# Side-chain replacements in a minibinder

The target is 2-amino-4-hydroxy-6-hydroxymethyldihydropteridine pyrophosphokinase from Pseudomonadota.

Target sequence: MSPPQSGYLLGIGSNINPVKNIGSIISLLLDHYPQLTLSRVLKIPPIGMNSQHDFLNVVVFIETNSSEADLKMICNAIEVQLGRDRNDPDRKHKDRPADLDILTKAQFPDDLDRPTNSITDEYFLYPLLEEIAAFLSGNSFSLTQTGVEITSDSLTFGQTATTINRDTGSSNKRII

Starting binder sequence: GFEEILRALEEADGNPARHIDIQLSAYSQAINGELTLTPEELRRLADIMEKHSTDIAGDFRKLAQ

Folding the sequences together gives this model.
Amino acid sequence: MSPPQSGYLLGIGSNINPVKNIGSIISLLLDHYPQLTLSRVLKIPPIGMNSQHDFLNVVVFIETNSSEADLKMICNAIEVQLGRDRNDPDRKHKDRPADLDILTKAQFPDDLDRPTNSITDEYFLYPLLEEIAAFLSGNSFSLTQTGVEITSDSLTFGQTATTINRDTGSSNKRII
Amino acid sequence: GFEEILRALEEADGNPARHIDIQLSAYSQAINGELTLTPEELRRLADIMEKHSTDIAGDFRKLAQ
Repeated sequence: MSPPQSGYLLGIGSNINPVKNIGSIISLLLDHYPQLTLSRVLKIPPIGMNSQHDFLNVVVFIETNSSEADLKMICNAIEVQLGRDRNDPDRKHKDRPADLDILTKAQFPDDLDRPTNSITDEYFLYPLLEEIAAFLSGNSFSLTQTGVEITSDSLTFGQTATTINRDTGSSNKRII
Repeated sequence: GFEEILRALEEADGNPARHIDIQLSAYSQAINGELTLTPEELRRLADIMEKHSTDIAGDFRKLAQ
């Protein structure tokens, strides 16, 4: 039997140009981790009526032996890069073009039944966490919420859970 | 409709992830005009949602006003 897949679950969100920025986040993560497993991408409408912008959210599993500190440095660098790539320098706000949050260290299939509320307090991520755990464990799972398709360069994802593999034989990057 | 949402929430009792999935789907459809519920129906769903998430329940009650 293969050893369990060990790594980290990340919550990723954006409420500034979120289709573009979620695509950019995934592309940048693939530069560091050539295999990513993703949940579907969900649009979370404003809750509490004070928010003006929809969020797109996705849960990502990164199988890696990297330390949490090394992963955090990469996540922080991506957040900075995408904030600096804004062509509107007057907008340095609480709004997040990229929000990457390391939720927990995890391994699959062992963590299939791990309660979602032991992983995060962000209840809007709970369906995505169950979806990705089922996907990583080879189990079926269905959601009522419809995934959002993201198309960025050569990547297409977001409608369903999937695993993306980057061809690491090329150093070619593309920025729209 | 309302009855299908109510049944789905009842079946999801004890499953927080599925319960939240149904709540968010219903809320998104309601604010987008894809689901039309009476004020009474909105308040009944808000009561159920409050047991699992007070944030979404509050927004449902606002729709009922």

All structures and binding outcomes here are computed predictions, untested by experiment.

## Variant 1

Problem: Explain what D21E does to the binding of the template (the best design so far, initially the starting binder).

Solution: It is predicted to impair binding severely. On binder helix 2, D21 touches target P127, L143 and T144, and hydrogen-bonds to the backbones and side chains of T144 and Q145. With E21, the binder cannot be placed reliably. Glutamate keeps the charge, so its extra length probably spoils the fit.

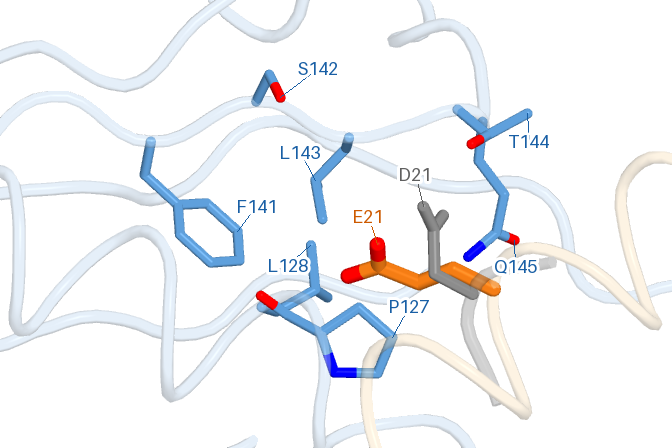
D21E laid onto the template's pose, with the old side chain gray, the new one orange, and target residues including P127, L143, T144 and Q145 blue. Dashes in these pictures mark polar contacts in a single prediction; the text goes by what most predictions agree on, which may be fewer bonds.

## Variant 2

Problem: Is D21G + D55Q worth synthesizing if the goal is tighter binding?

Solution: No, it is predicted to bind far worse, and no convincing complex emerges. Glycine removes the hydrogen-bonding side chain of D21, whereas D55, on helix 4, only grazes target I47 and Y123. D21G is the likelier cause, though neither replacement is tested alone.

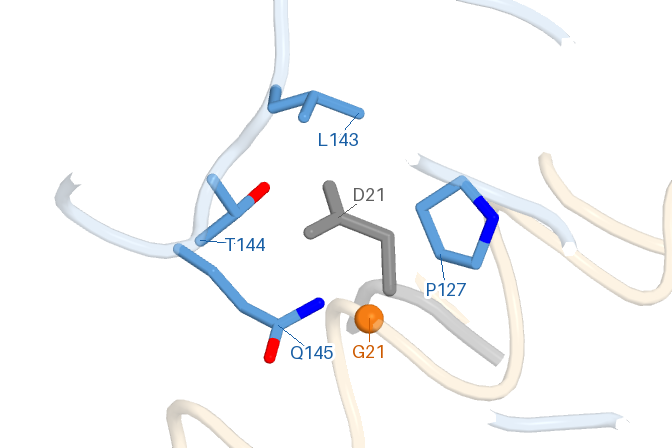
D21G laid onto the template's pose beside target P127, L143, T144 and Q145.

## Variant 3

Problem: Might L24A + I31M be expected to bind the target more poorly?

Solution: Yes, poorer binding is expected. On helix 2, L24 rests against target F124 and Q145, but alanine reaches only Q145. I31 meets target P45, while methionine finds no lasting partner. Target I47 also loses binder Y27 and gains binder D55. Reduced hydrophobic packing plausibly explains the pair's result.

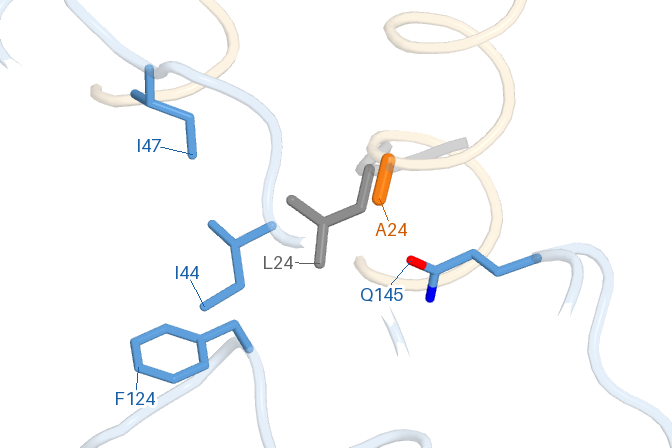
L24A with target I44, I47, F124 and Q145.

## Variant 4

Problem: Evaluate how L24M affects this binder compared with the template.

Solution: It is predicted to outperform the template, and takes its place. Methionine keeps leucine's contacts with target F124 and Q145 and adds I44, P45 and I47. Its longer, flexible chain seems to spread further across this nonpolar patch. Binder S53 and D55 also gain hydrogen bonds to target Y123.

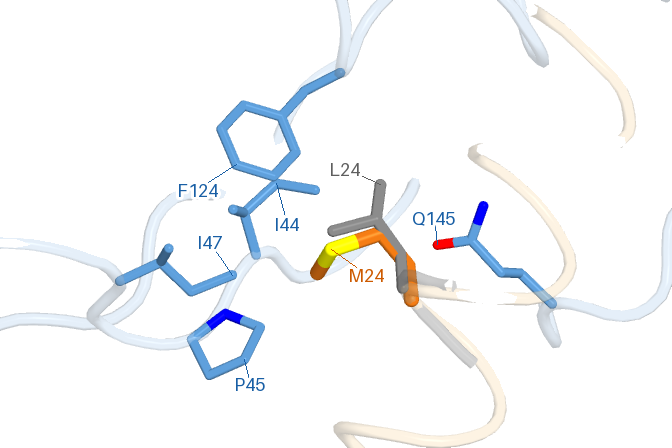
L24M with target I44, P45, I47, F124 and Q145.

## Variant 5

Problem: Would S25A hurt how this binder sticks to the target?

Solution: Yes, it is predicted to hurt badly. S25, on helix 2, lies against target T144, and removing its hydroxyl leaves the binder's placement uncertain. A small polar group may suit the neighboring threonine, but that contact hardly explains so large a loss.

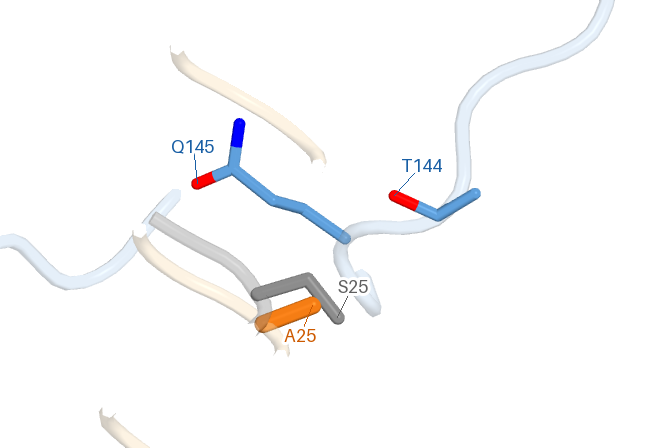
S25A laid onto the template's pose beside target T144 and Q145.

## Variant 6

Problem: Does A17I strengthen binding to the target?

Solution: No, predicted binding gets much weaker. A17, on helix 2, nestles against Y126 and E130 of a target helix. Isoleucine yields no dependable bound arrangement, perhaps because its branched bulk holds the helices apart.

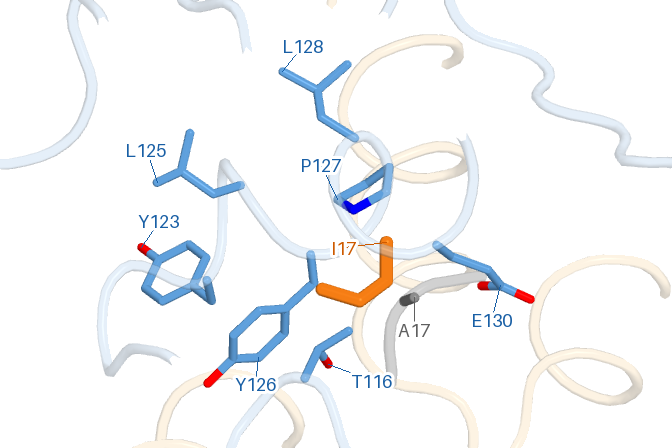
A17I laid onto the template's pose near target Y123, Y126, P127 and E130.

## Variant 7

Problem: Explain what Y27I + D55N does to binding.

Solution: The pair impairs predicted binding. Y27, on helix 2, covers target P45 and I47, while isoleucine merely brushes P45. N55 touches target Y123 without the hydrogen bond D55 makes, and binder S53 loses its bond there too. Binder I31 gains target I47, but binder I56 leaves target F124. Losing either the ring or the hydrogen bonds could be responsible.

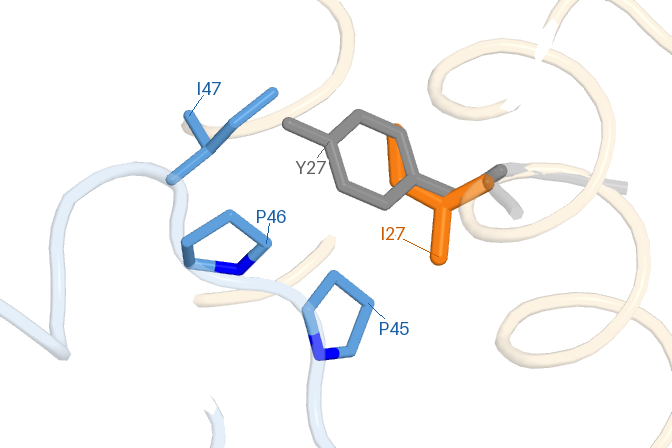
Y27I with target P45, P46 and I47.

## Variant 8

Problem: Is D59E worth synthesizing for tighter binding?

Solution: Yes, likely so: predicted binding improves, and this becomes the template. On helix 4, both residues touch target I47. Aspartate's hydrogen bond to the target G48 backbone is missing with glutamate here, although later models of this design show it. Extra reach may suit this target loop, but the contacts do not establish why.

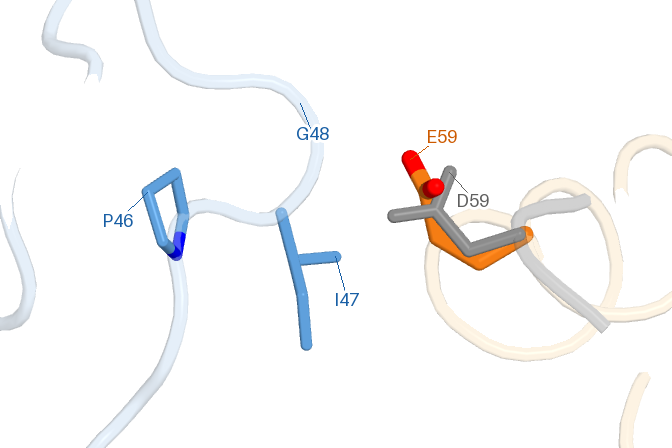
D59E with target P46, I47 and G48.

## Variant 9

Problem: Might P16A be expected to bind more poorly?

Solution: No, similar binding is expected, and the template keeps proline. P16, on helix 2, leans on target Y126, which alanine scarcely reaches. That contact apparently contributes little.

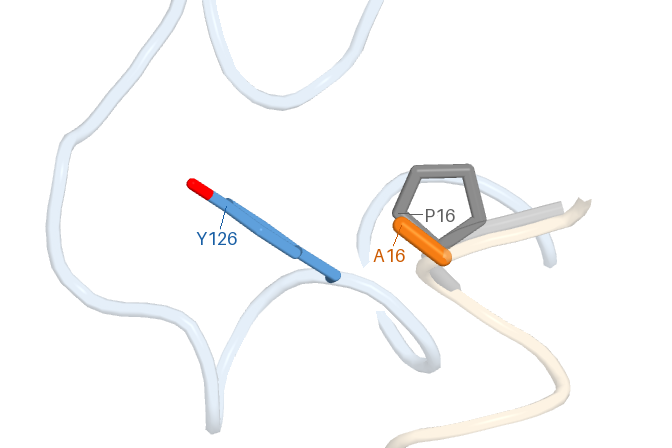
P16A with target Y126.

## Variant 10

Problem: Evaluate Y27K against the template.

Solution: It is predicted to underperform the template. Lysine retains tyrosine's contact with target P45 but loses I47, as does binder M24. A slender, charged chain probably covers this nonpolar loop less well than a broad ring.

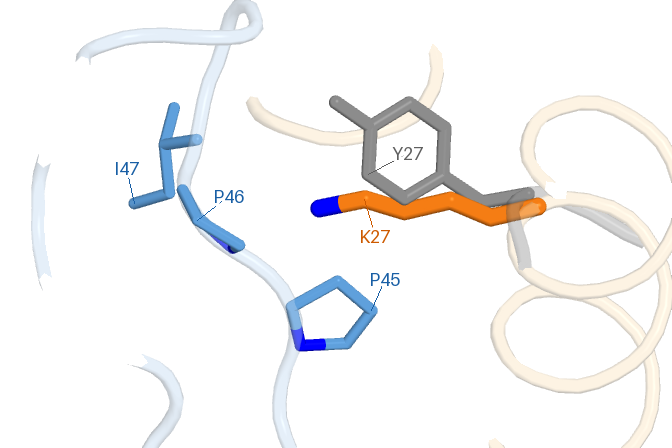
Y27K with target P45, P46 and I47.

## Variant 11

Problem: Would Y27F hurt the binder's hold on the target?

Solution: Yes, a large loss is predicted, with no trustworthy placement of the binder. Phenylalanine preserves the ring that Y27 sets against target P45 and I47, so the missing hydroxyl appears important. The contacts do not explain this, since the template's Y27 shows no hydrogen bond to the target.

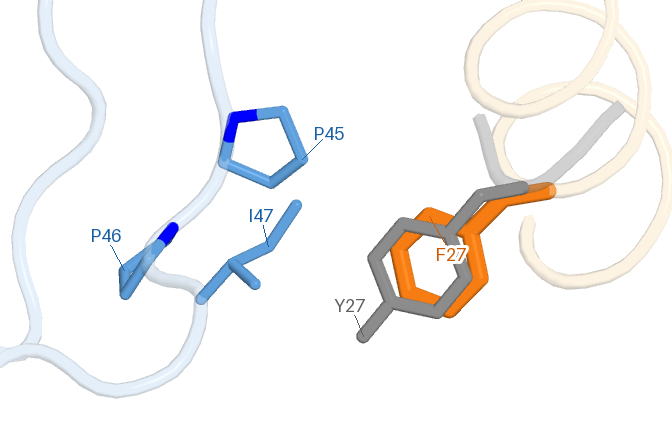
Y27F laid onto the template's pose beside target P45, P46 and I47.

## Variant 12

Problem: Does N15S + I48V strengthen binding?

Solution: Yes, predicted binding strengthens, and both replacements enter the template. Binder loop position 15 only skims target E130 with either residue, and position 48, on helix 3, has no consistent target contact before or after. An effect on the binder's own fold is possible, but the contacts offer no explanation and neither replacement can be credited alone.

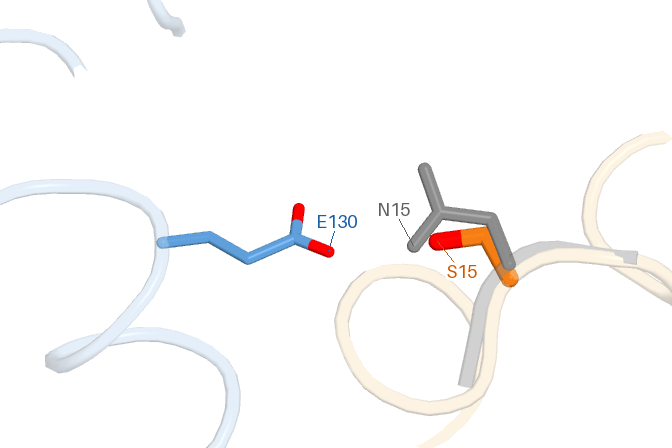
N15S with target E130.

## Variant 13

Problem: Explain what D55E + E59W does to binding.

Solution: It is expected to impair binding. E55 keeps the hydrogen bond to target Y123 and adds packing there. W59 spreads beyond target I47 to P45 and F124 but gives up the bond to the G48 backbone. Binder M24 loses target I47, and binder I31 loses P45. Tryptophan may displace useful contacts, though its effect is not isolated.

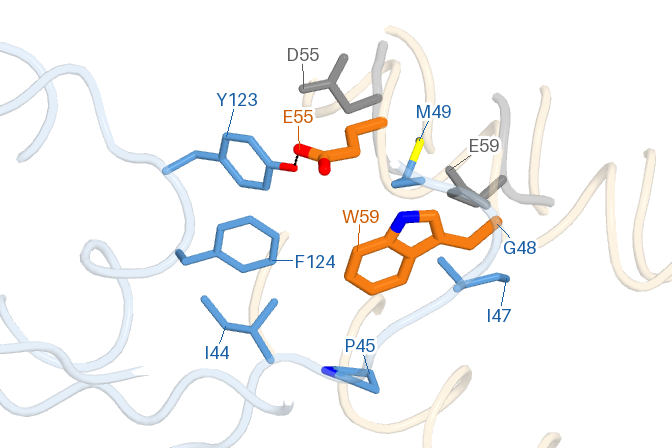
D55E + E59W with target P45, I47, G48, Y123 and F124.

## Variant 14

Problem: Is I31F + D55W worth synthesizing for tighter binding?

Solution: No, it is predicted to bind far worse. F31 reaches target P46 as well as P45, and W55 trades the hydrogen bond to target Y123 for packing against I47, Y123 and F124. Binder Y27 gains a bond to the P46 backbone and binder S28 meets P45, yet binder M24 and I56 lose I47 and Y123, respectively. Together, the large rings may distort an interface that already fits.

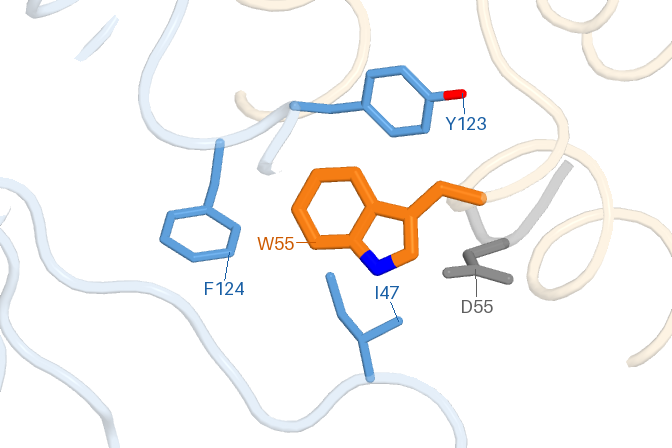
D55W with target I47, Y123 and F124.

## Variant 15

Problem: Might D21Y be expected to bind more poorly?

Solution: Yes, much poorer binding is expected, and the complex is ill defined. A bulky, neutral ring presumably cannot reproduce aspartate's compact hydrogen bonding with target T144 and Q145. As with D21E, the site seems to demand a precise fit.

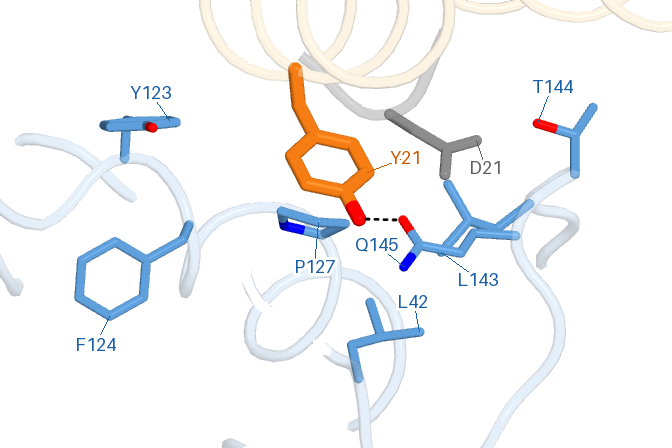
D21Y laid onto the template's pose near target F124, P127, L143, T144 and Q145.

## Variant 16

Problem: Evaluate M24L + G58N against the template.

Solution: It is predicted to roughly match the template, which stays unchanged. Leucine keeps target F124 and Q145 but loses I44, P45 and I47. Position 58, on helix 4, makes no stable target contact either way. G58N may compensate indirectly, or methionine may matter less in this template than in variant 4.

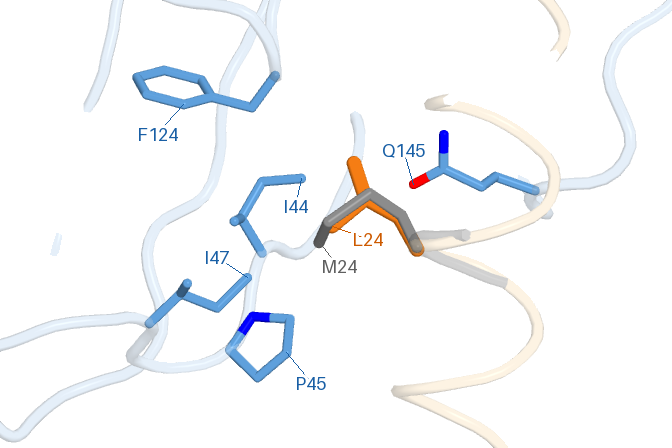
M24L with target I44, P45, I47, F124 and Q145.

## Variant 17

Problem: Would S53A hurt how this binder sticks?

Solution: Yes, it is predicted to hurt greatly. S53, in a binder loop, sits against target Y123, and alanine does not hold that contact. Hydrogen bonds from binder D55 to Y123 and from binder E59 to the target G48 backbone also vanish. Serine may help position helix 4, which carries both acids.

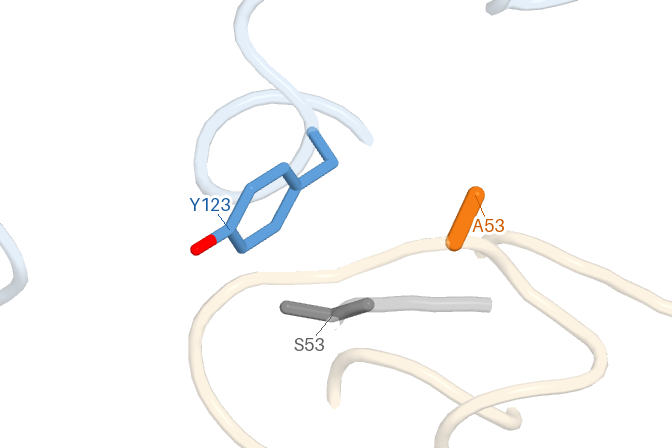
S53A with target Y123.

## What this target wants

The best design is variant 12, carrying N15S + L24M + I48V + D59E. It is predicted to bind far better than the starting binder, with a confidently modelled interface.

Final binder sequence: GFEEILRALEEADGSPARHIDIQMSAYSQAINGELTLTPEELRRLADVMEKHSTDIAGEFRKLAQ

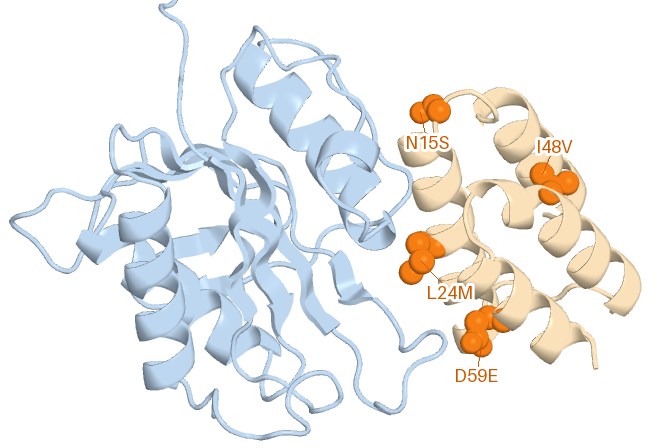
The final complex, with the target pale blue, the binder pale orange, and side chains that differ from the start as orange spheres.

On binder helix 2, the predictions favor aspartate at 21 to hydrogen-bond with target T144 and Q145, flanked by small residues: alanine at 17 and serine at 25. Binder M24, Y27 and I31 cover the target's nonpolar patch around P45, I47 and F124. Tyrosine is preferred at 27 even over phenylalanine, while methionine's advantage over leucine at 24 may depend on context.

In the binder's loop and helix 4, the predictions favor S53, D55 and I56 against target Y123, and glutamate at 59 beside target I47 and G48. Single replacements support the choices at 53 and 59, whereas D55 changes only in pairs and I56 is untested.

The predictions argue against bulk at 17, swapping out D21 or Y27, and removing the hydroxyl at 25 or 53. They also disfavor the pairs that put large aromatic rings at 31, 55 or 59, where new contacts come at the expense of existing packing and hydrogen bonds.